# Designing a minibinder for an actinomycete glycosyltransferase

The binder covers a mostly helical surface of a glycosyltransferase family 1 protein from Actinomycetes, where hydrophobic side chains lie among arginines. All structures and outcomes here are computed, not measured.

Target sequence: MTRRRVLVDLVFYTGTKGGMESYVREVYSRLSADDPELEYVAFASSELAEAGAPWFPGAVVDSGVRGDDRVAWARAELFGVGRAARRLGADLVHCPANFGPLRSRVPVVLTVHDLLAFRHPEYVPGSYSRVLRMMIRAAARRARRILTVSRASRDDIVAHLGVPRERITVTPLAGSTPAGSTPAGSTPAPARRVDQLLAVGNRMPHKGFATLLEALARIEPAERPFLVITGSHGADPLVPAVDRLGLGAHVDLRGWLSGEELERLYAESTALVFPTRFEGFGLPPLEAMARGCPVIVSDIPVMHEVAGEAAVYVDPTDPDAIARAIRSVLDDPLQRERMAREGLARAAGYSWERTAQSTRAAILTALAG

Starting binder, 66 residues: RREEIRRLYEDFRRAFREAFRRGKVEGDYDEEDVDDILDDLDDLLDEFDEEEVDLLFKFLEKILFR

Here is the predicted structure of the unmutated complex.
Amino acid sequence: MTRRRVLVDLVFYTGTKGGMESYVREVYSRLSADDPELEYVAFASSELAEAGAPWFPGAVVDSGVRGDDRVAWARAELFGVGRAARRLGADLVHCPANFGPLRSRVPVVLTVHDLLAFRHPEYVPGSYSRVLRMMIRAAARRARRILTVSRASRDDIVAHLGVPRERITVTPLAGSTPAGSTPAGSTPAPARRVDQLLAVGNRMPHKGFATLLEALARIEPAERPFLVITGSHGADPLVPAVDRLGLGAHVDLRGWLSGEELERLYAESTALVFPTRFEGFGLPPLEAMARGCPVIVSDIPVMHEVAGEAAVYVDPTDPDAIARAIRSVLDDPLQRERMAREGLARAAGYSWERTAQSTRAAILTALAG
Amino acid sequence: RREEIRRLYEDFRRAFREAFRRGKVEGDYDEEDVDDILDDLDDLLDEFDEEEVDLLFKFLEKILFR
Repeated sequence: MTRRRVLVDLVFYTGTKGGMESYVREVYSRLSADDPELEYVAFASSELAEAGAPWFPGAVVDSGVRGDDRVAWARAELFGVGRAARRLGADLVHCPANFGPLRSRVPVVLTVHDLLAFRHPEYVPGSYSRVLRMMIRAAARRARRILTVSRASRDDIVAHLGVPRERITVTPLAGSTPAGSTPAGSTPAPARRVDQLLAVGNRMPHKGFATLLEALARIEPAERPFLVITGSHGADPLVPAVDRLGLGAHVDLRGWLSGEELERLYAESTALVFPTRFEGFGLPPLEAMARGCPVIVSDIPVMHEVAGEAAVYVDPTDPDAIARAIRSVLDDPLQRERMAREGLARAAGYSWERTAQSTRAAILTALAG
Repeated sequence: RREEIRRLYEDFRRAFREAFRRGKVEGDYDEEDVDDILDDLDDLLDEFDEEEVDLLFKFLEKILFR
């Protein structure tokens, strides 16, 4: 019996797109090239085809489209992916990055990660963003099945895209796992600091780093912790706020870090602070919890879904509340121990293997329908 | 108004077929591909109001035409 062919739409994948690329890589690296029922073929950006994709469990076909070319990318997503599915004899298309063809002669499984443009259109203004929202909504309504990353995101999809709940499967993300137990003879992990906070993310306004800096400024200098903020690209837009608030001695603004550097920060920081106003899933809190790092997170539905009782929750718009939560956690080592223990237990319920198998199951269900 | 949406579609359809005839459409489309794209767009018109259809076709002109 011939395996059914799945075309995986990787035209977006340039090597520079962050979380959606990680999602695809983590899922597909855990699926088998020898699957008895499924054969995978990647329809890849030219960047990915040139770099190679050894993690992908099947053939990689160069689409001839550079993912960095926004016009060519949009044309390929709307009109090219469906044609490629026919040409390559695909039985299904998986579009793993929010966007896909408006019409397909074979079923489409669409992964929707980012509803930021729908929940907060003020952060993504302009006519281009409006057309993008129109196209995402149309593609989602036409997809045989939607995958999404959280129950909070599922509720947003129902509310904003009008997709029936029964067509939506929640396949939670997972964080990178820390190295297992230190083998005998290895160097032990460094002790966790008592005066260092970590914040991770890009500099979009919804991440709330400006409010975090205001909160830090409310703590007296003698009691003010050190704060490392990672994840900027290029000139950091937070520099003026650090200067205006007089925080230069306490704030270290860093760009993109290697996995090893970030691992060290999760292991050594007293707590992660994640004061976002919106997330599809929120990987940094999960990654911190997986490493026993206490987390202070926004009081929003997706953070409760991810962190449960392991977190301290704050109103992300209230610098005084954030400052009080920071001091409360820093001043209470028993609370930090409890948060670390509960965080580890919570994080253990997430794995990329589970996500990958759920994705495979959703593909099989869409093929049967 | 649905009559105006239909007029916008017919204007786009005419422009797209003319661009195709002159070799001004990006991509390696044949005549059947052009027909398929136009059919797909026709099926979408019921999902959008007049302003949205106007934006859509202006966007499509930018991404499809040389």

Each design applies swaps to the running best, initially this starting binder. Swapped residues always belong to the binder.

Design 1. In the variant with Glu47 to Gln and Leu60 to Asn, the predicted hold on the target is weaker. Glu47, in helix 2, formed a salt bridge with target Arg142, while Leu60, in helix 3, rested on target Phe79. No reliable pose emerges, but losing either the charge or the hydrophobic contact could explain the decline.

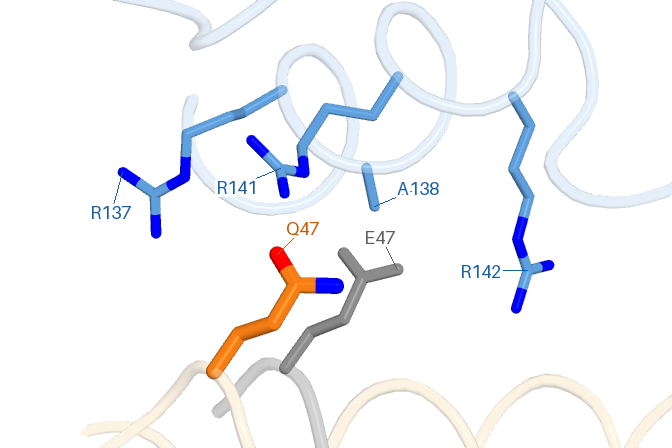
Glu47 to Gln near target Arg137, Arg141 and Arg142, with the old side chain gray, the new one orange and target residues blue. In every panel, a dashed line is a polar contact in that particular model; a bond that most other predictions lack is treated as absent in the text.

Design 2. With Glu51 to Asp and Ile63 to Phe in place, the binder is predicted to underperform the running best by far. In helix 3, Glu51 paired with target Arg130, and Ile63 fitted against target Val71 and Arg75. The new placement is uncertain; Asp may fall short, or the ring may crowd its neighbours.

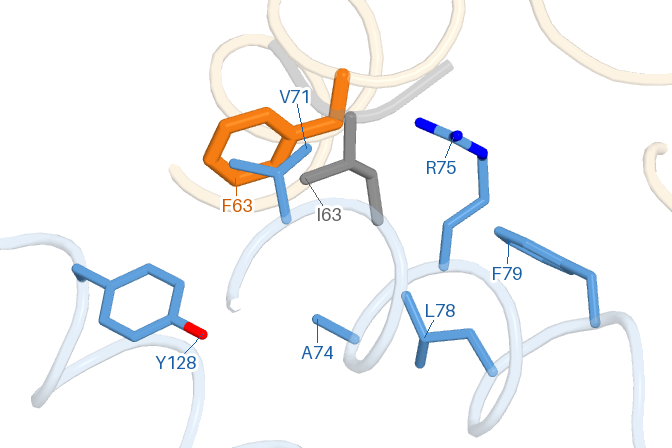
Ile63 to Phe beside target Val71, Arg75 and Phe79.

Design 3. The binder with Phe59 to Leu and Lys62 to Tyr falls far behind the running best in predicted binding. Phe59 lay against target Tyr128 and Val131, whereas Lys62 only grazed target Val71. Losing the helix 3 ring is the likelier cause, though no dependable pose confirms it.

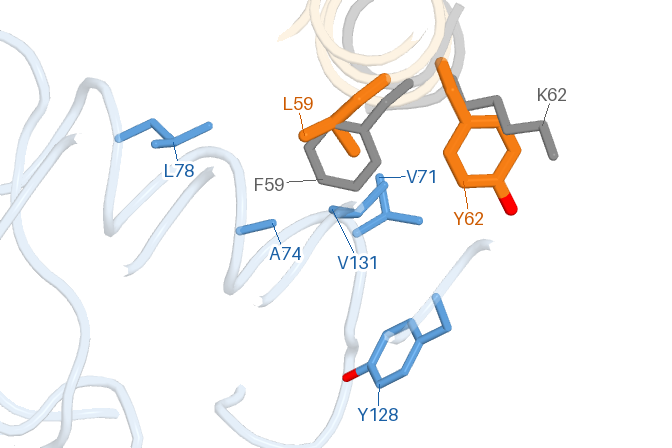
Phe59 to Leu and Lys62 to Tyr near target Val71, Tyr128 and Val131.

Design 4. Swapping Asp28 to Glu and Asp33 to Val leaves predicted affinity about as it is. Loop residue 28 loses its backbone hydrogen bond to target Arg83. Val33 gives up a salt bridge to that arginine but still touches it and gains a backbone hydrogen bond. Binder Asp36 takes over the salt bridge, perhaps compensating. Neither swap is kept.

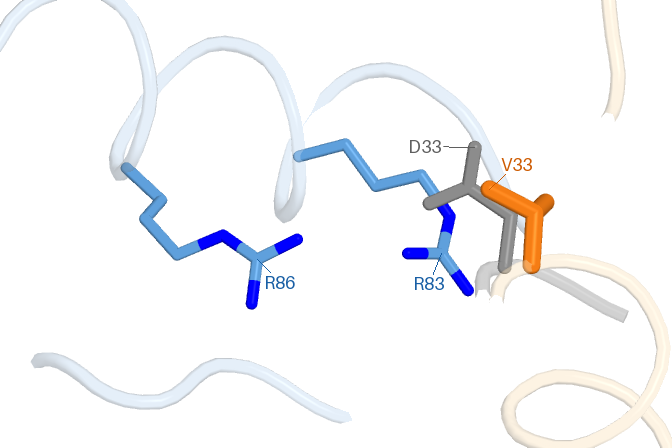
Asp33 to Val beside target Arg83 and Arg86.

Design 5. The binder bearing Asp40 to Glu and Ile63 to Tyr is predicted to stick worse than the running best. Asp40, in helix 2, formed a salt bridge with target Arg103. Glu preserves that charge, so suspicion falls on another ring at 63, although the pose is unresolved.

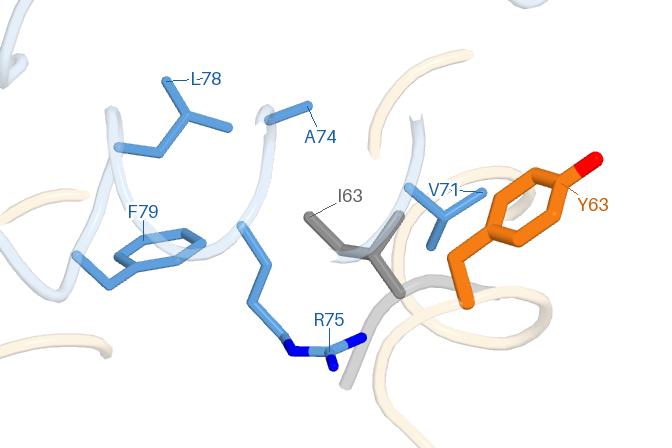
Ile63 to Tyr near target Val71, Ala74 and Arg75.

Design 6. Our model suggests that Asp40 to Lys with Ile63 to Phe greatly hinders recognition of the target. Lys would put positive charge beside target Arg103, and Phe again replaces the compact side chain against target Val71. Either could be why the binder finds no convincing position.

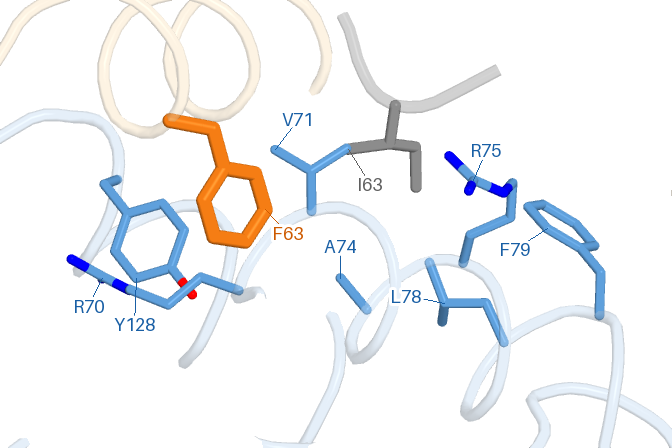
Ile63 to Phe, laid onto the earlier design's pose, near target Val71, Arg75 and Phe79.

Design 7. In the variant with Leu44 to Ile and Phe59 to Pro, the predicted hold is much weaker. Leu44, in helix 2, touched target Leu102 and Arg142. The new contacts are unknown, but proline removes the ring at 59 and lacks the backbone NH a helix needs, so it may distort helix 3.

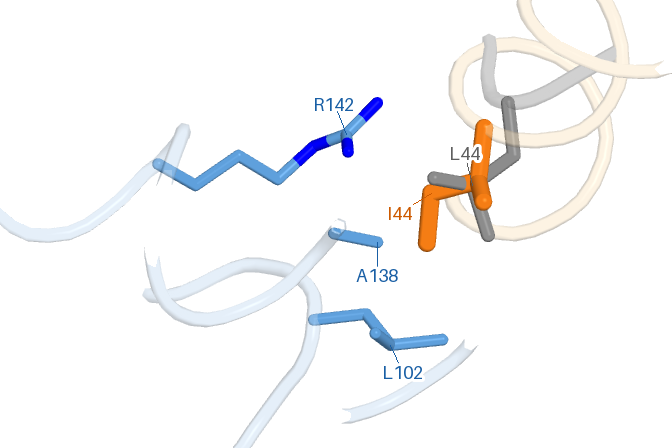
Leu44 to Ile, laid onto the earlier design's pose, near target Leu102, Ala138 and Arg142.

Design 8. With Tyr29 to Phe and Phe48 to Tyr in place, the binder is predicted to outbind the running best. Both sit in loops. Residue 29 keeps target Arg83 and now reaches target Phe79, a suitable partner for a nonpolar ring. Residue 48 leaves target Met135 but stays on Met134, adding a hydrogen bond to its backbone. Either swap may help, and both are carried forward.

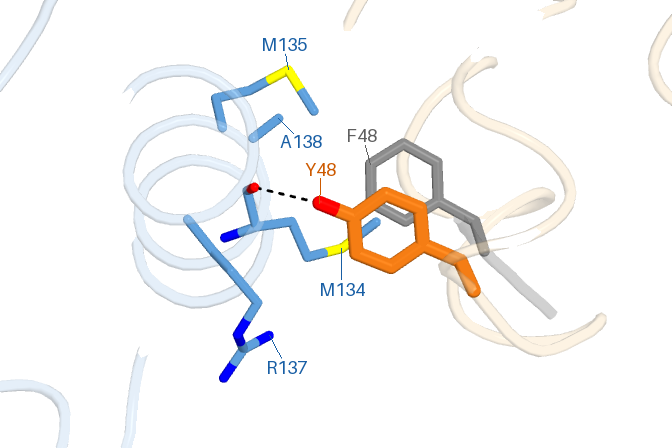
Phe48 to Tyr beside target Met134, Met135 and Arg137.

Design 9. The binder with Ile37 to Tyr and Leu56 to His underperforms the running best in the prediction. Residue 37, in helix 2, extends from target Phe79 to Leu78 and Leu102. Residue 56, in helix 3, adds target Met134 to Met135. Broader contact is not enough, perhaps because polar groups now sit among hydrophobic side chains.

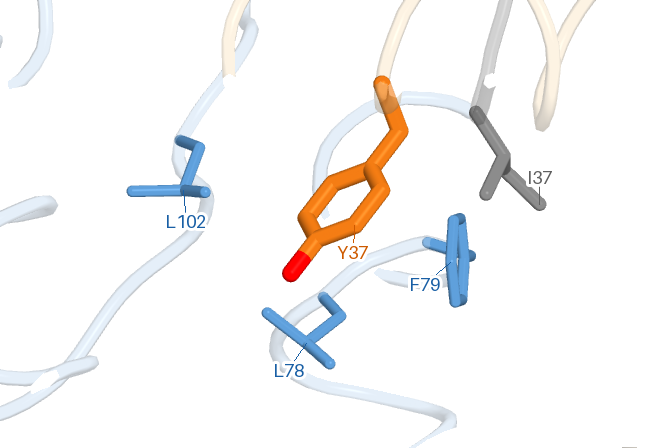
Ile37 to Tyr among target Leu78, Phe79 and Leu102.

Design 10. Swapping Leu44 to Met and Tyr48 to Phe weakens predicted affinity. Met44 keeps target Leu102 but loses Arg142. Phe48 still touches target Met134 but has no hydroxyl to bond with its backbone. This fits a useful role for that hydrogen bond, though Met44 may share the blame.

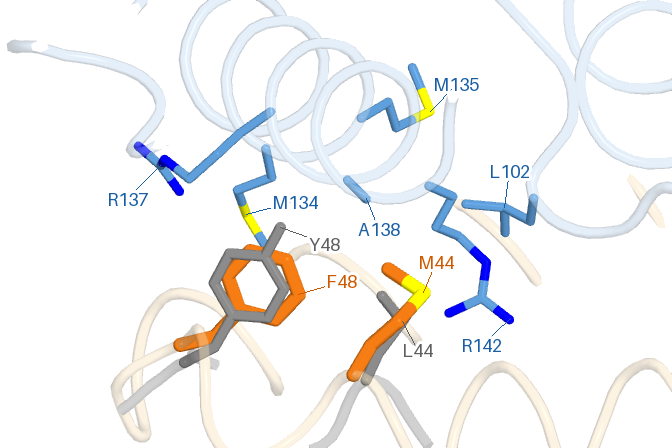
Leu44 to Met and Tyr48 to Phe near target Leu102, Met134 and Arg142.

Design 11. The binder bearing Leu56 to Asp and Phe59 to Ile is expected to stick far worse than the running best. No trustworthy pose results. Asp would press a charge against target Met135, where shedding water is costly, and Ile removes the ring that covered target Val131.

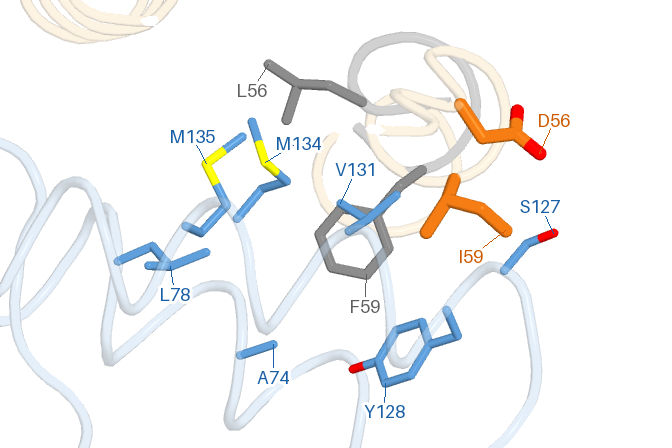
Leu56 to Asp and Phe59 to Ile near target Tyr128, Val131 and Met135.

Design 12. Our model suggests that Tyr48 to His with Glu52 to Tyr strongly hinders recognition. Both original residues leaned on target Met134. The binder cannot be placed with confidence, but His may be too short for the backbone hydrogen bond, and Tyr52 removes an acid near the target's arginines.

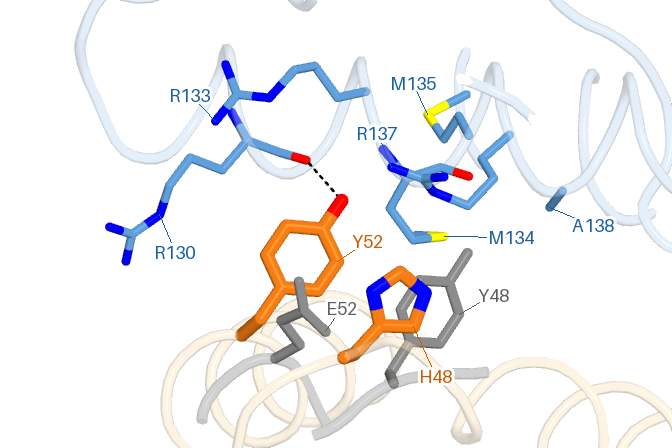
Tyr48 to His and Glu52 to Tyr near target Arg130, Met134 and Arg137.

Design 13. In the variant with Arg1 to Ser and Asp28 to Gly, the predicted hold is stronger. Residue 1 makes no lasting target contact in either form, and Gly28 keeps the backbone hydrogen bond to target Arg83. The contacts do not explain the gain, though glycine might relax the loop. Both swaps join the running best.

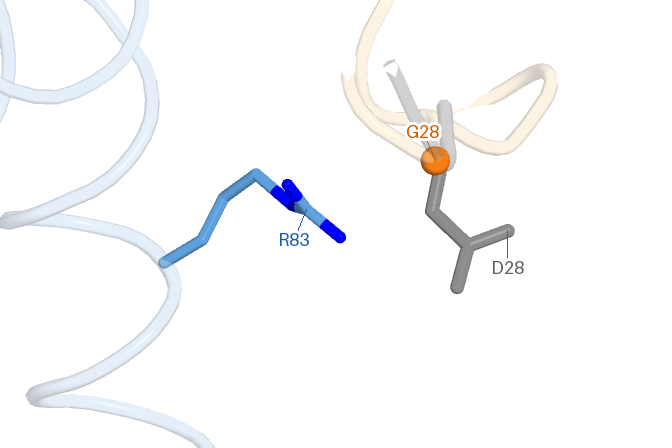
Asp28 to Gly beside target Arg83.

Design 14. With Glu26 to His and Ile37 to Leu in place, the binder is predicted to underperform the running best. Loop residue 26 still touches target Arg75, and residue 37 still touches target Phe79. However, binder Phe29 loses a contact it has acquired with Arg75. Removing an acid beside that arginine may also matter.

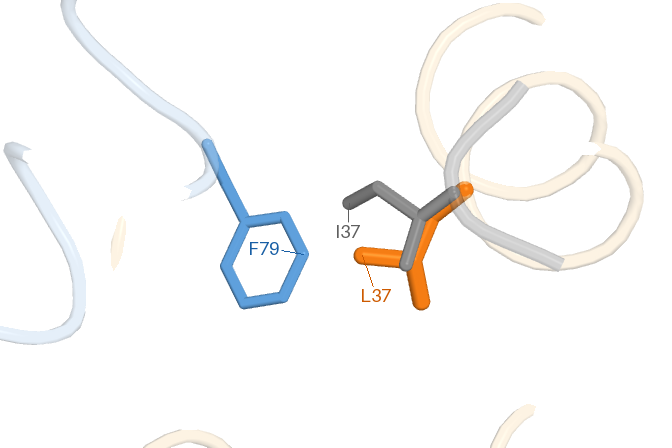
Ile37 to Leu against target Phe79.

Design 15. The binder with Phe29 to Met and Tyr48 to Thr trails the running best by far in predicted binding. Phe29 lay against target Arg75, Phe79 and Arg83; Met only brushes the last two. Thr48 scarcely reaches target Met134 and loses the hydrogen bond. Both loops seem to need their rings, and contacts gained elsewhere do not compensate.

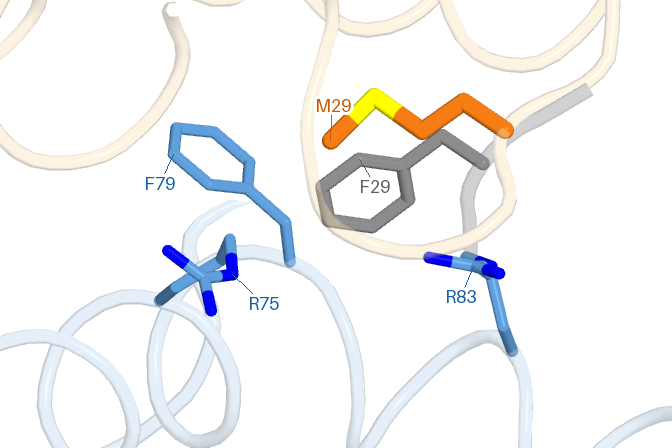
Phe29 to Met near target Arg75, Phe79 and Arg83.

Design 16. Swapping Asp42 to Tyr and Leu56 to Trp greatly improves predicted affinity. Residue 42, in helix 2, has no steady target contact before or after. Where Leu56 touched target Met135, Trp spans Leu78, Met134 and Met135, and binder Phe59 trades target Tyr128 for Ala74 and Met135. The large, mostly nonpolar indole probably fills this patch better than Leu, His or Asp. Both swaps are kept.

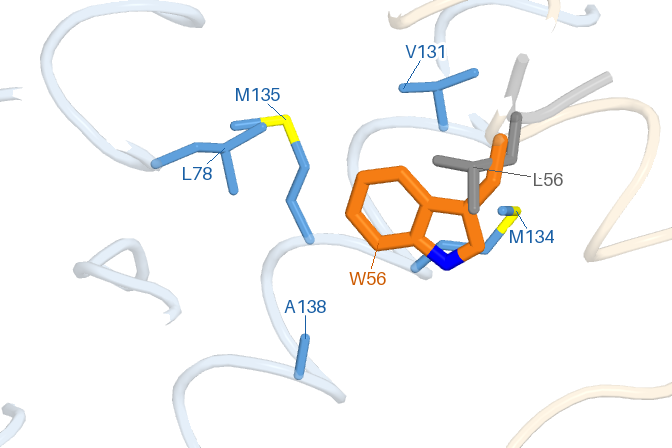
Leu56 to Trp among target Leu78, Met134 and Met135.

Design 17. The binder bearing Trp56 to Leu and Phe65 to Ile is predicted to stick worse than the running best. Leu56 retreats to target Met135, and binder Phe59 returns to target Tyr128. Residue 65 makes no lasting target contact either way. Since Tyr42 remains, this supports Trp56 as the source of the previous gain, without quite isolating it.

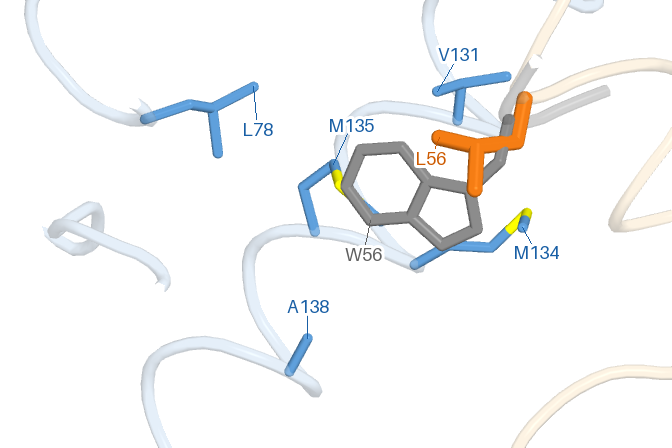
Trp56 to Leu near target Leu78, Met134 and Met135.

The best binder overall is design 16, predicted to bind far better than the start through a confidently modelled interface. It carries Ser1, Gly28, Phe29, Tyr42, Tyr48 and Trp56.

Final sequence: SREEIRRLYEDFRRAFREAFRRGKVEGGFDEEDVDDILDDLYDLLDEYDEEEVDLWFKFLEKILFR

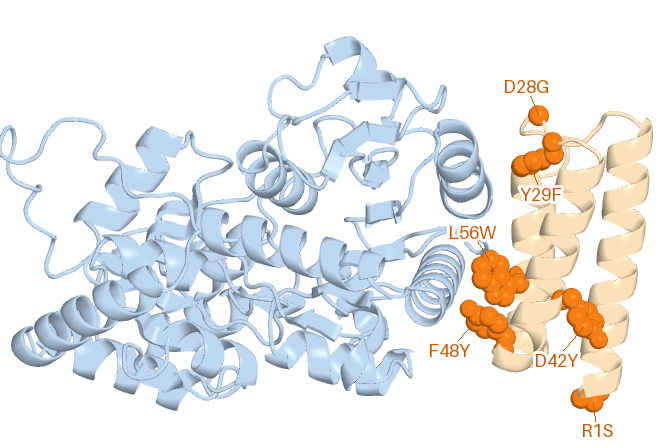
The final complex, with the target pale blue, the binder pale orange and side chains that differ from the start as orange spheres.

Because the swaps came in pairs, preferences at single positions remain inferences. The predictions favor a hydrophobic face on helix 3: Trp56 against target Leu78, Met134 and Met135, Phe59 against target Ala74 and Val131, Leu60 on target Phe79, and compact Ile63 by target Val71. Helix 2 adds aliphatic Ile37 and Leu44, on target Phe79 and Leu102. In the loops, the predictions favor Phe29 on target Phe79 and Tyr48 bonded to the backbone of target Met134.

Around this core, binder Asp40, Glu47, Glu51 and Glu52 pair with target Arg103, Arg142, Arg130 and Arg137, respectively, while the acid at 33 appears replaceable. The predictions argue against rings at 63, giving up the rings at 29, 48 or 59, small polar or charged side chains at 56 or 60, proline within helix 3, and positive charge facing the target's arginines.